Substitutions in a minibinder against an arrestin-like domain

The starting design is a 63-residue minibinder that lays a sheet of β-strands against its target, an arrestin-like N-terminal domain-containing protein from the TACK group.

Target sequence: MSVFKKLKEKVTPPKARLTIELKKPFFILGDSVEGIVQVESQEEFDCTEIRCELECVEKMRRIRRVYDAALKREIEQQVWESAILFSTKHPLTGTMRIPEGFVQSFPFKIAIPLSAQPSFKSLDRIVVWSLKGVAAVEGRPDATSRTIEIQVTHPSQVPQPAVSTFTCKYCGTIYPESEVKCPNCGAPRTL

Starting binder: QGKINVYIFTYKDSNGEVSKLLVIEVKDEKGKTYYYLFWLIKDKDGKWRLFDVKTQKFVYREQ

The predicted pose of the binder on its target:
Amino acid sequence: MSVFKKLKEKVTPPKARLTIELKKPFFILGDSVEGIVQVESQEEFDCTEIRCELECVEKMRRIRRVYDAALKREIEQQVWESAILFSTKHPLTGTMRIPEGFVQSFPFKIAIPLSAQPSFKSLDRIVVWSLKGVAAVEGRPDATSRTIEIQVTHPSQVPQPAVSTFTCKYCGTIYPESEVKCPNCGAPRTL
Amino acid sequence: QGKINVYIFTYKDSNGEVSKLLVIEVKDEKGKTYYYLFWLIKDKDGKWRLFDVKTQKFVYREQ
């Protein structure tokens, strides 16, 4: 093994692909986020843990006065400032050896505290909930999934639909649930 | 039977700023469910704009 290959392994993660699969993109404060982390590896390595991370970050746009050396005066800048509002690292395994050609799925169920902040989006303030899968290793960067945004809602707003419609299976007419049969073709609704 | 449900979640921050999450739930005749999510956000002019959660872009009108 060359010195260059050993050095490259210290600065690169294992050749493993992690993905997160969810059945729905939104959840309610106080409930749980459920899904799976799928791990596919082209490399044999020692994994200290496979985990799923759930994180809530607040980003706020602020106006700051900063010195501009080129203009030799203070200017106003708009900057985005971040704060972590909630973070949990949910373990799915302990230490394990990952063989080359490994393919396995790890289900997770992570509680969302009722006291946490729901998702929010405006021009000046964003509250983002996200998930990330991690295969942790010693002495090199972890292998991670892409970060996935989810939406978290407040339970006092857990809903009846504002609008409910049906699609007729015979003619395709879209009609409100106040109709007991299709207004176009007369077909009854299926229960 | 196919069914479309539209949910609107209204959020207020501590400064009283309002935004809304629009969730369109489409259940096809095979029972498979699809979700389309949008934020309704006031722009700089005070007009409501749709922000598509999946694309992370504002929805533009073609006209």

The binder's first strand pairs backbone to backbone with the target strand running from Ala162 to Thr167, then continues past target Pro159 and Thr153 toward Phe120. Its second and third strands cover two more patches of the target, Lys24 to Phe26 and the loop from Ser119 to Leu123. All structures and outcomes here come from computer prediction, with nothing measured in an assay. Each variant is built on the best design so far, the parent sequence, and compared with it.

1. With p.Asp13Tyr + p.Glu17Leu + p.Ile41Trp, the modelled interaction gets much weaker. In the parent, binder Asp13 rests on target Phe120, binder Glu17 hydrogen-bonds to target Ser122, and binder Ile41 lies against target Lys121 to Leu123. The variant cannot be placed reliably, so there are no new contacts to read. Added bulk around this loop may be the trouble, but no single substitution can be blamed.

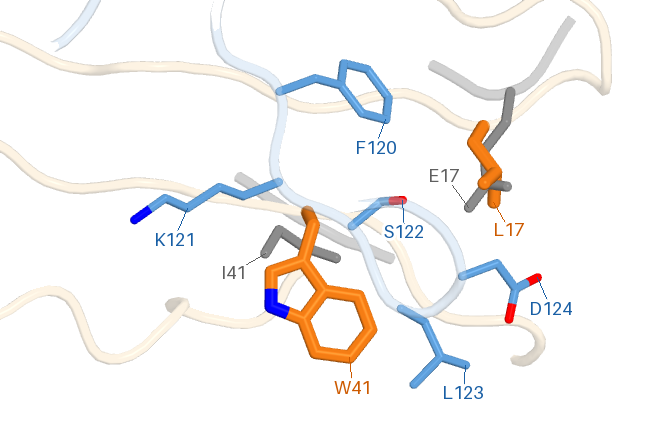
Binder p.Ile41Trp and p.Glu17Leu beside target Phe120 to Asp124, with old side chains in gray, new ones in orange and target residues in blue. Here and below, any dashes link polar atoms that lie close in one sampled model; only those that persist from model to model count as bonds in the text.

2. p.Tyr35Val weakens the modelled interaction. In the binder's third strand, tyrosine spans target Lys24, Pro25 and Phe26, whereas valine reaches only the last two. The pose shifts, and binder Gly2 and Ile4 lose their backbone pairing with target Thr167 and Thr165. The broad ring probably helps hold the whole sheet in position.

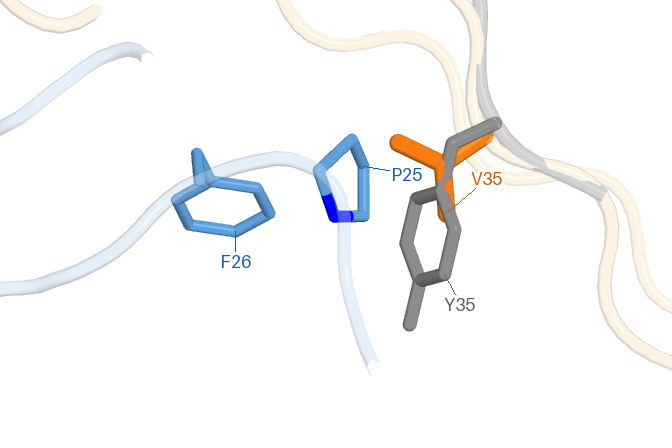
Binder p.Tyr35Val near target Pro25 and Phe26, with the old binder overlaid on the new pose.

3. For p.Gly2His + p.Tyr11Ser + p.Glu29Ala, the modelled interaction gets stronger, and this variant becomes the parent sequence. Binder His2 only grazes target Thr165 to Thr167, where glycine paired with the backbone. Binder Ser11 keeps tyrosine's contact with target Phe120 but not those with Pro118 and Thr153, and binder Ala29 gives up glutamate's contact with target Lys169. These losses do not explain the gain, and the credit cannot be divided.

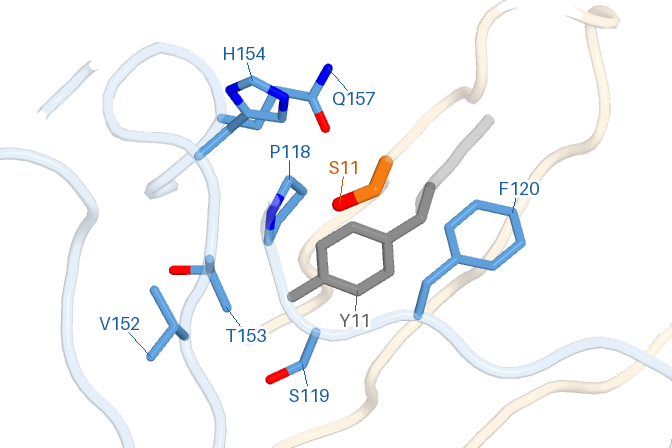
Binder p.Tyr11Ser among target Pro118 to Phe120, Val152 to His154 and Gln157.

4. p.Ile4Leu + p.Phe9Tyr + p.Phe51Asp gives a weaker modelled interaction. Binder position 4 makes only light contact before and after. Binder Phe9 sits against target Phe26, Thr153, Gln157 and Pro159, and tyrosine keeps all but the proline. Binder Asp51 adds a salt bridge to target Lys121, which phenylalanine simply leaned on, while binder Asn5 loses its hydrogen bond to target Ser164. The new charge pair is evidently not enough to carry this combination.

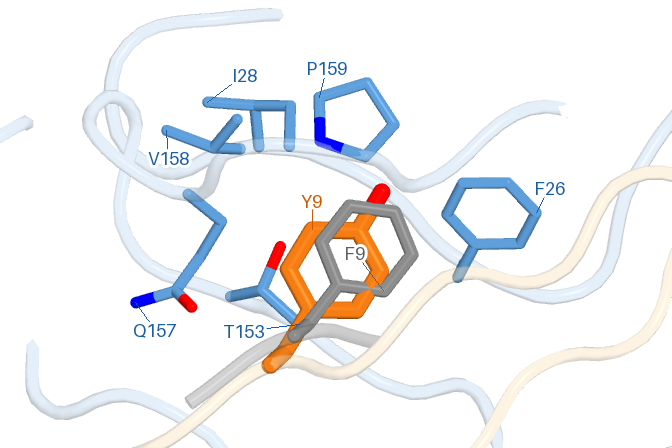
Binder p.Phe9Tyr with target Phe26, Ile28, Thr153 and Gln157 to Pro159.

5. Under p.Phe9Thr, the modelled interaction gets weaker. Threonine still touches target Thr153 and Gln157 but loses Phe26 and Pro159. Those two rings are natural partners for an aromatic side chain, and a short, partly polar one probably leaves their nonpolar faces uncovered.

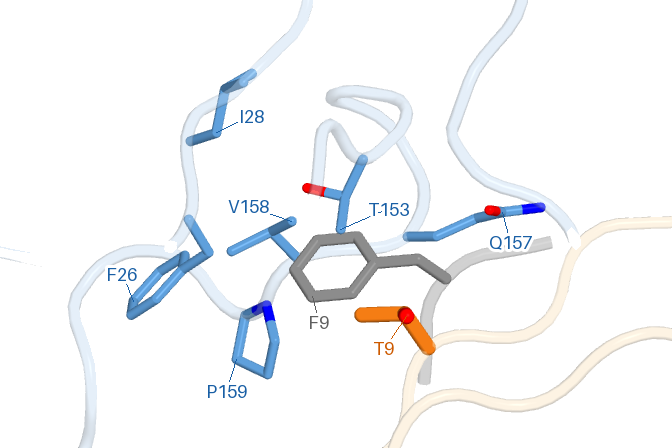
Binder p.Phe9Thr with target Phe26, Ile28, Thr153 and Gln157 to Pro159.

6. p.Lys42Ser leaves the modelled interaction about the same, so the parent stays. Both side chains merely brush target Leu123. Binder His2 gains backbone pairing with target Thr167, without a clear benefit. Position 42 follows Ile41 in the binder's third strand and probably points away from the interface, since strand side chains alternate faces.

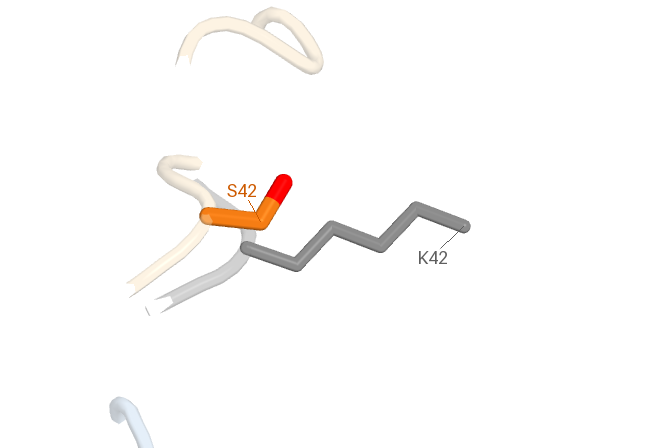
Binder p.Lys42Ser, with no target residue near enough to be drawn.

7. With p.His2Leu + p.Thr10Ser + p.Val18Glu, the modelled interaction is essentially unchanged, and the substitutions are not kept. Binder Leu2, like histidine, makes only glancing contact around target Thr165, and binder position 18 remains at the fringe of target Phe120. Binder position 10 hydrogen-bonds to target Gln157 through its backbone, which serine does just as threonine did.

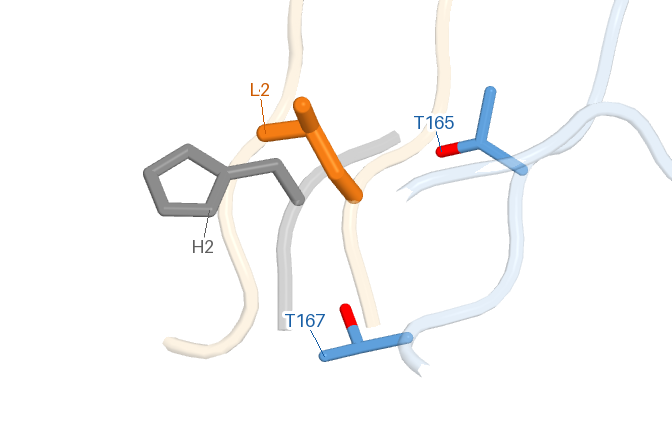
Binder p.His2Leu beside target Thr165 and Thr167.

8. p.Ser19Trp makes the modelled interaction much weaker. In the binder's second strand, serine tucks against target Phe120 and hydrogen-bonds to the backbone of target Lys121. Tryptophan spreads over Phe120, Lys121 and Ser122 but lacks that bond, and binder Ser11 and Glu17 both lose Phe120. The large ring likely pushes its neighbours off the loop.

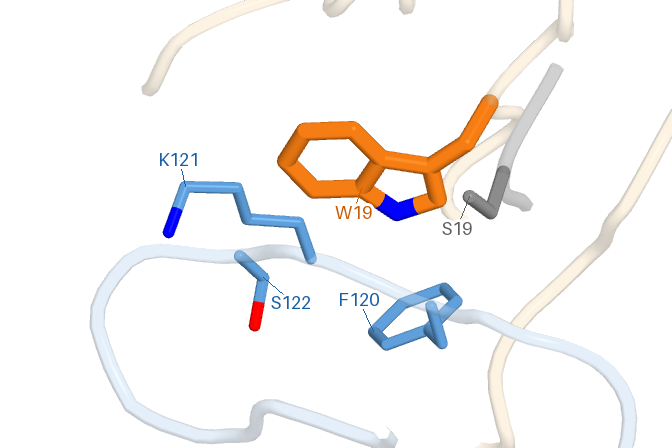
Binder p.Ser19Trp against target Phe120, Lys121 and Ser122.

9. After p.Ile8Met, the modelled interaction holds roughly steady, and the parent is retained. Isoleucine skims target Gln157 and Pro159, and methionine skims only Gln157. Although it lies in the binder's first strand, this side chain seems to contribute little, so one hydrophobic residue serves about as well as the other.

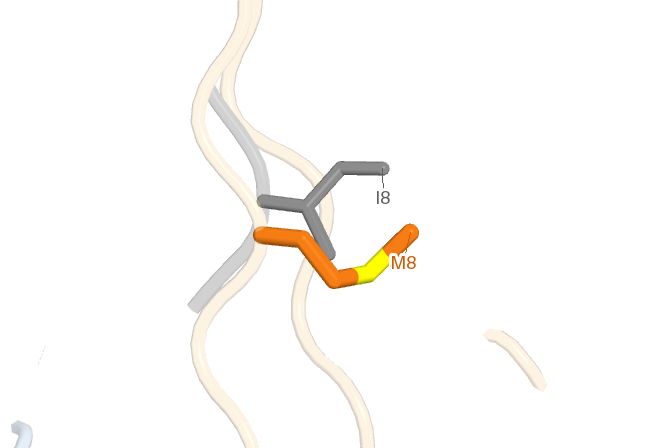
Binder p.Ile8Met, with no target residue close enough to appear.

10. p.Lys3Ala + p.Asp13Glu + p.Ser19Asn yields a far weaker modelled interaction. Binder Ala3 drops lysine's light contact with target Ser164 and Thr165. Binder Glu13 stays on target Phe120 and adds a salt bridge to target Arg125, while binder Asn19 keeps the hydrogen bond to the target Lys121 backbone. Those contacts look favorable, yet binder Asn5 loses target Ser164 and binder Phe9 loses target Pro159. Given variant 8, extra bulk at position 19 is a suspect, though it is not isolated here.

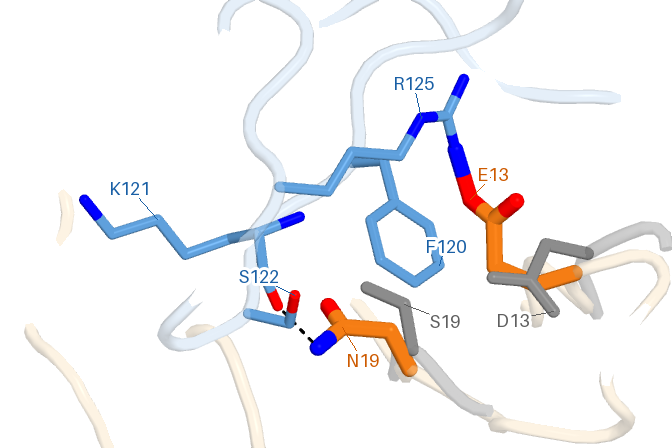
Binder p.Ser19Asn and p.Asp13Glu near target Phe120 to Ser122 and Arg125, with the old binder overlaid on the new pose.

11. The substitution p.Phe9Glu weakens the modelled interaction. Of phenylalanine's partners, only target Thr153 remains, and neighbouring binder Thr10 loses its backbone hydrogen bond to target Gln157. A carboxylate is a poor match for this largely nonpolar site. Tyrosine, threonine and glutamate have each lost target Pro159, which suggests that phenylalanine's particular fit matters.

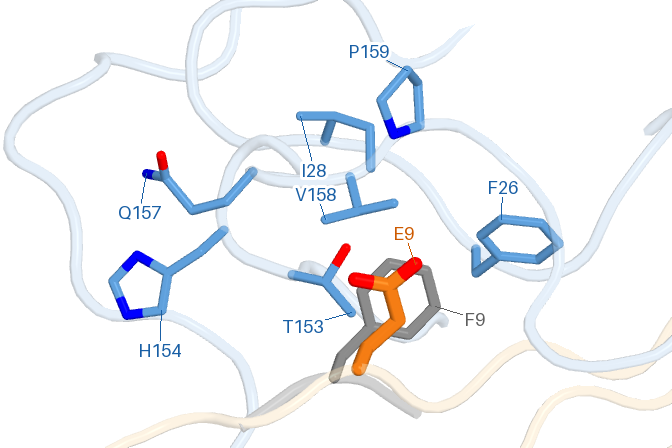
Binder p.Phe9Glu with target Phe26, Ile28, Thr153, His154 and Gln157 to Pro159.

12. p.Gln1Asn makes no appreciable difference to the modelled interaction and is not carried forward. At the binder's N-terminus, glutamine hydrogen-bonds to the side chain and backbone of target Thr190. The shorter asparagine bonds to target Thr190 and Tyr175 and rests against Arg189. A chain end can adjust easily, which may let either amide find partners.

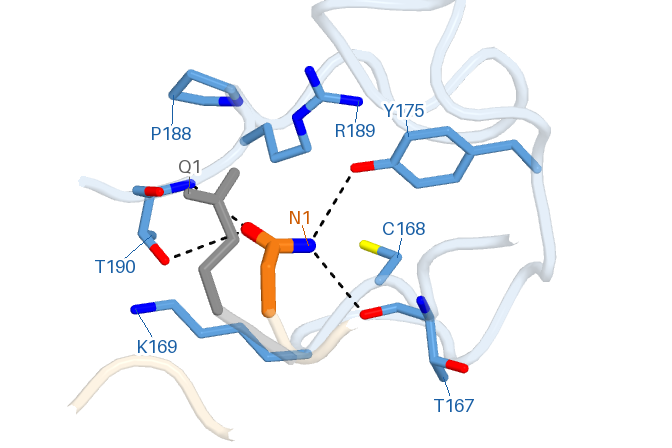
Binder p.Gln1Asn near target Thr167 to Lys169, Tyr175 and Pro188 to Thr190.

13. With p.Ser11Gln, the modelled interaction gets stronger, making this the new parent sequence. Serine only touched target Phe120. Glutamine lies against target Thr153 and hydrogen-bonds to the backbones of target Ser119, Val152 and His154. Its length and its amide, which can both donate and accept hydrogen bonds, plausibly let it bridge two target segments that serine cannot span and the original tyrosine simply packed against. Binder His2 also pairs with target Thr167, while binder Glu17 loses its packing on the Phe120 loop.

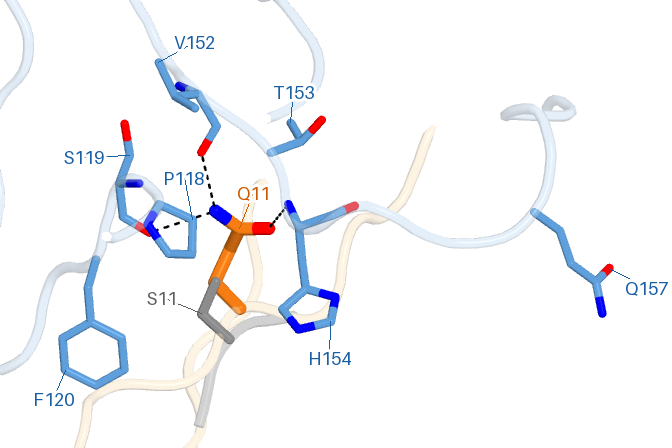
Binder p.Ser11Gln among target Pro118 to Phe120, Val152 to His154 and Gln157.

14. p.Ser19His leaves the modelled interaction far weaker. Histidine preserves serine's contact with target Phe120 and its hydrogen bond to the target Lys121 backbone, and also touches Ser122. At the distant N-terminus, binder Gln1 loses hydrogen bonds to target Tyr175 and Thr190. Keeping the local bond is therefore not sufficient, and the ring may disturb how the whole binder sits.

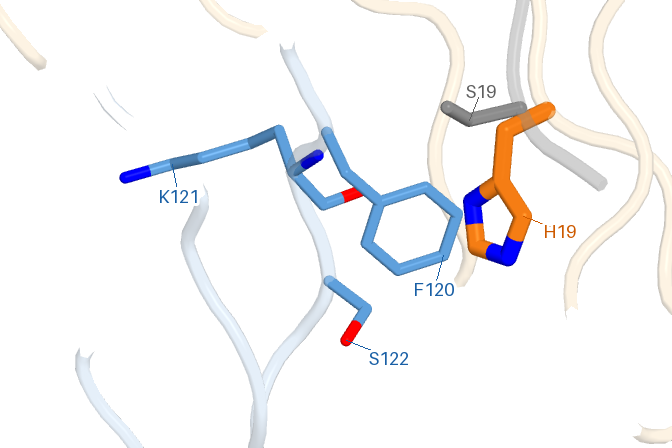
Binder p.Ser19His against target Phe120, Lys121 and Ser122.

15. For p.Ser19Met, the modelled interaction gets much weaker. Methionine lies on target Phe120 and Lys121 without serine's hydrogen bond. Binder Tyr7 and Phe9 lose target Pro159, and binder Asp13 loses target Arg125. Every replacement tried at position 19, whether polar, aromatic or flexible, is larger than serine, so limited room is the simplest inference.

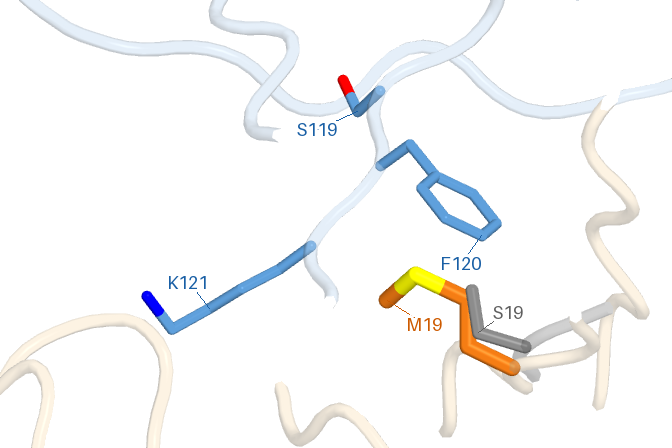
Binder p.Ser19Met against target Ser119, Phe120 and Lys121.

16. p.Val6Leu + p.Ile41Leu + p.Phe51Glu results in a weaker modelled interaction. Binder Leu6 keeps valine's backbone pairing with target Ala162 and Val163. Binder Leu41 holds target Lys121 but loses Ser122 and Leu123, and binder Glu51 trades packing on Lys121 for a salt bridge. Binder Gln11 also loses its hydrogen bonds to the target backbone. That loss and the thinner coverage of the loop could account for the decline, though the substitutions cannot be judged separately.

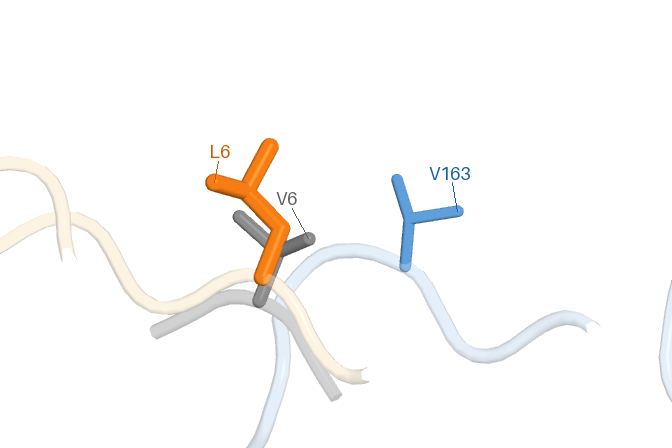
Binder p.Val6Leu beside target Val163.

The best design overall is variant 13, which differs from the start by p.Gly2His + p.Tyr11Gln + p.Glu29Ala. Its modelled interaction is much stronger than the starting design's, and its interface is predicted with confidence.

Final binder: QHKINVYIFTQKDSNGEVSKLLVIEVKDAKGKTYYYLFWLIKDKDGKWRLFDVKTQKFVYREQ

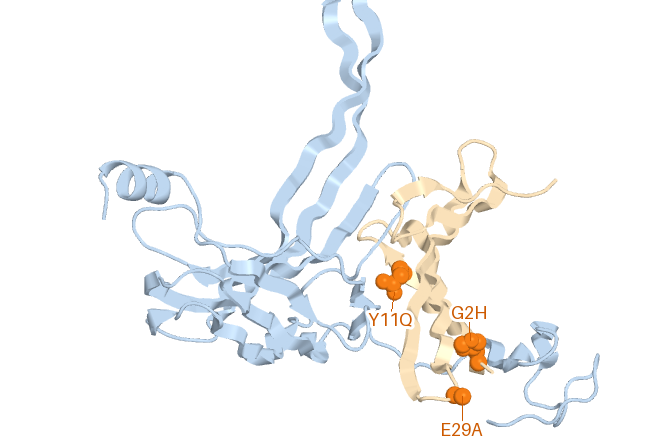
The final complex, with the target in pale blue, the binder in pale orange and the side chains that differ from the start as orange spheres.

For this target, the predictions favor a first strand that pairs through binder positions 2, 4 and 6 with the target backbone from Ala162 to Thr167. Along that strand, they favor phenylalanine at position 9 against target Phe26 and Pro159, and glutamine at 11 to reach the backbones of target Ser119, Val152 and His154. Binder position 19 appears to need a side chain as small as serine, which also bonds to the target Lys121 backbone, and position 35 does better with tyrosine's broad ring over target Lys24 to Phe26.

Binder Trp39, Ile41 and Phe51 cover the target loop around Lys121, and binder Asp13 pairs with target Arg125, although none was tested alone. Binder positions 1, 8 and 42 tolerate the substitutions tried, as do 2, 10 and 18 when changed together. The predictions argue against enlarging position 19, putting a small or charged residue at 9, or shrinking 35. They also give no support to making position 51 acidic: both variants that did so gained a salt bridge to target Lys121 and still had a weaker modelled interaction.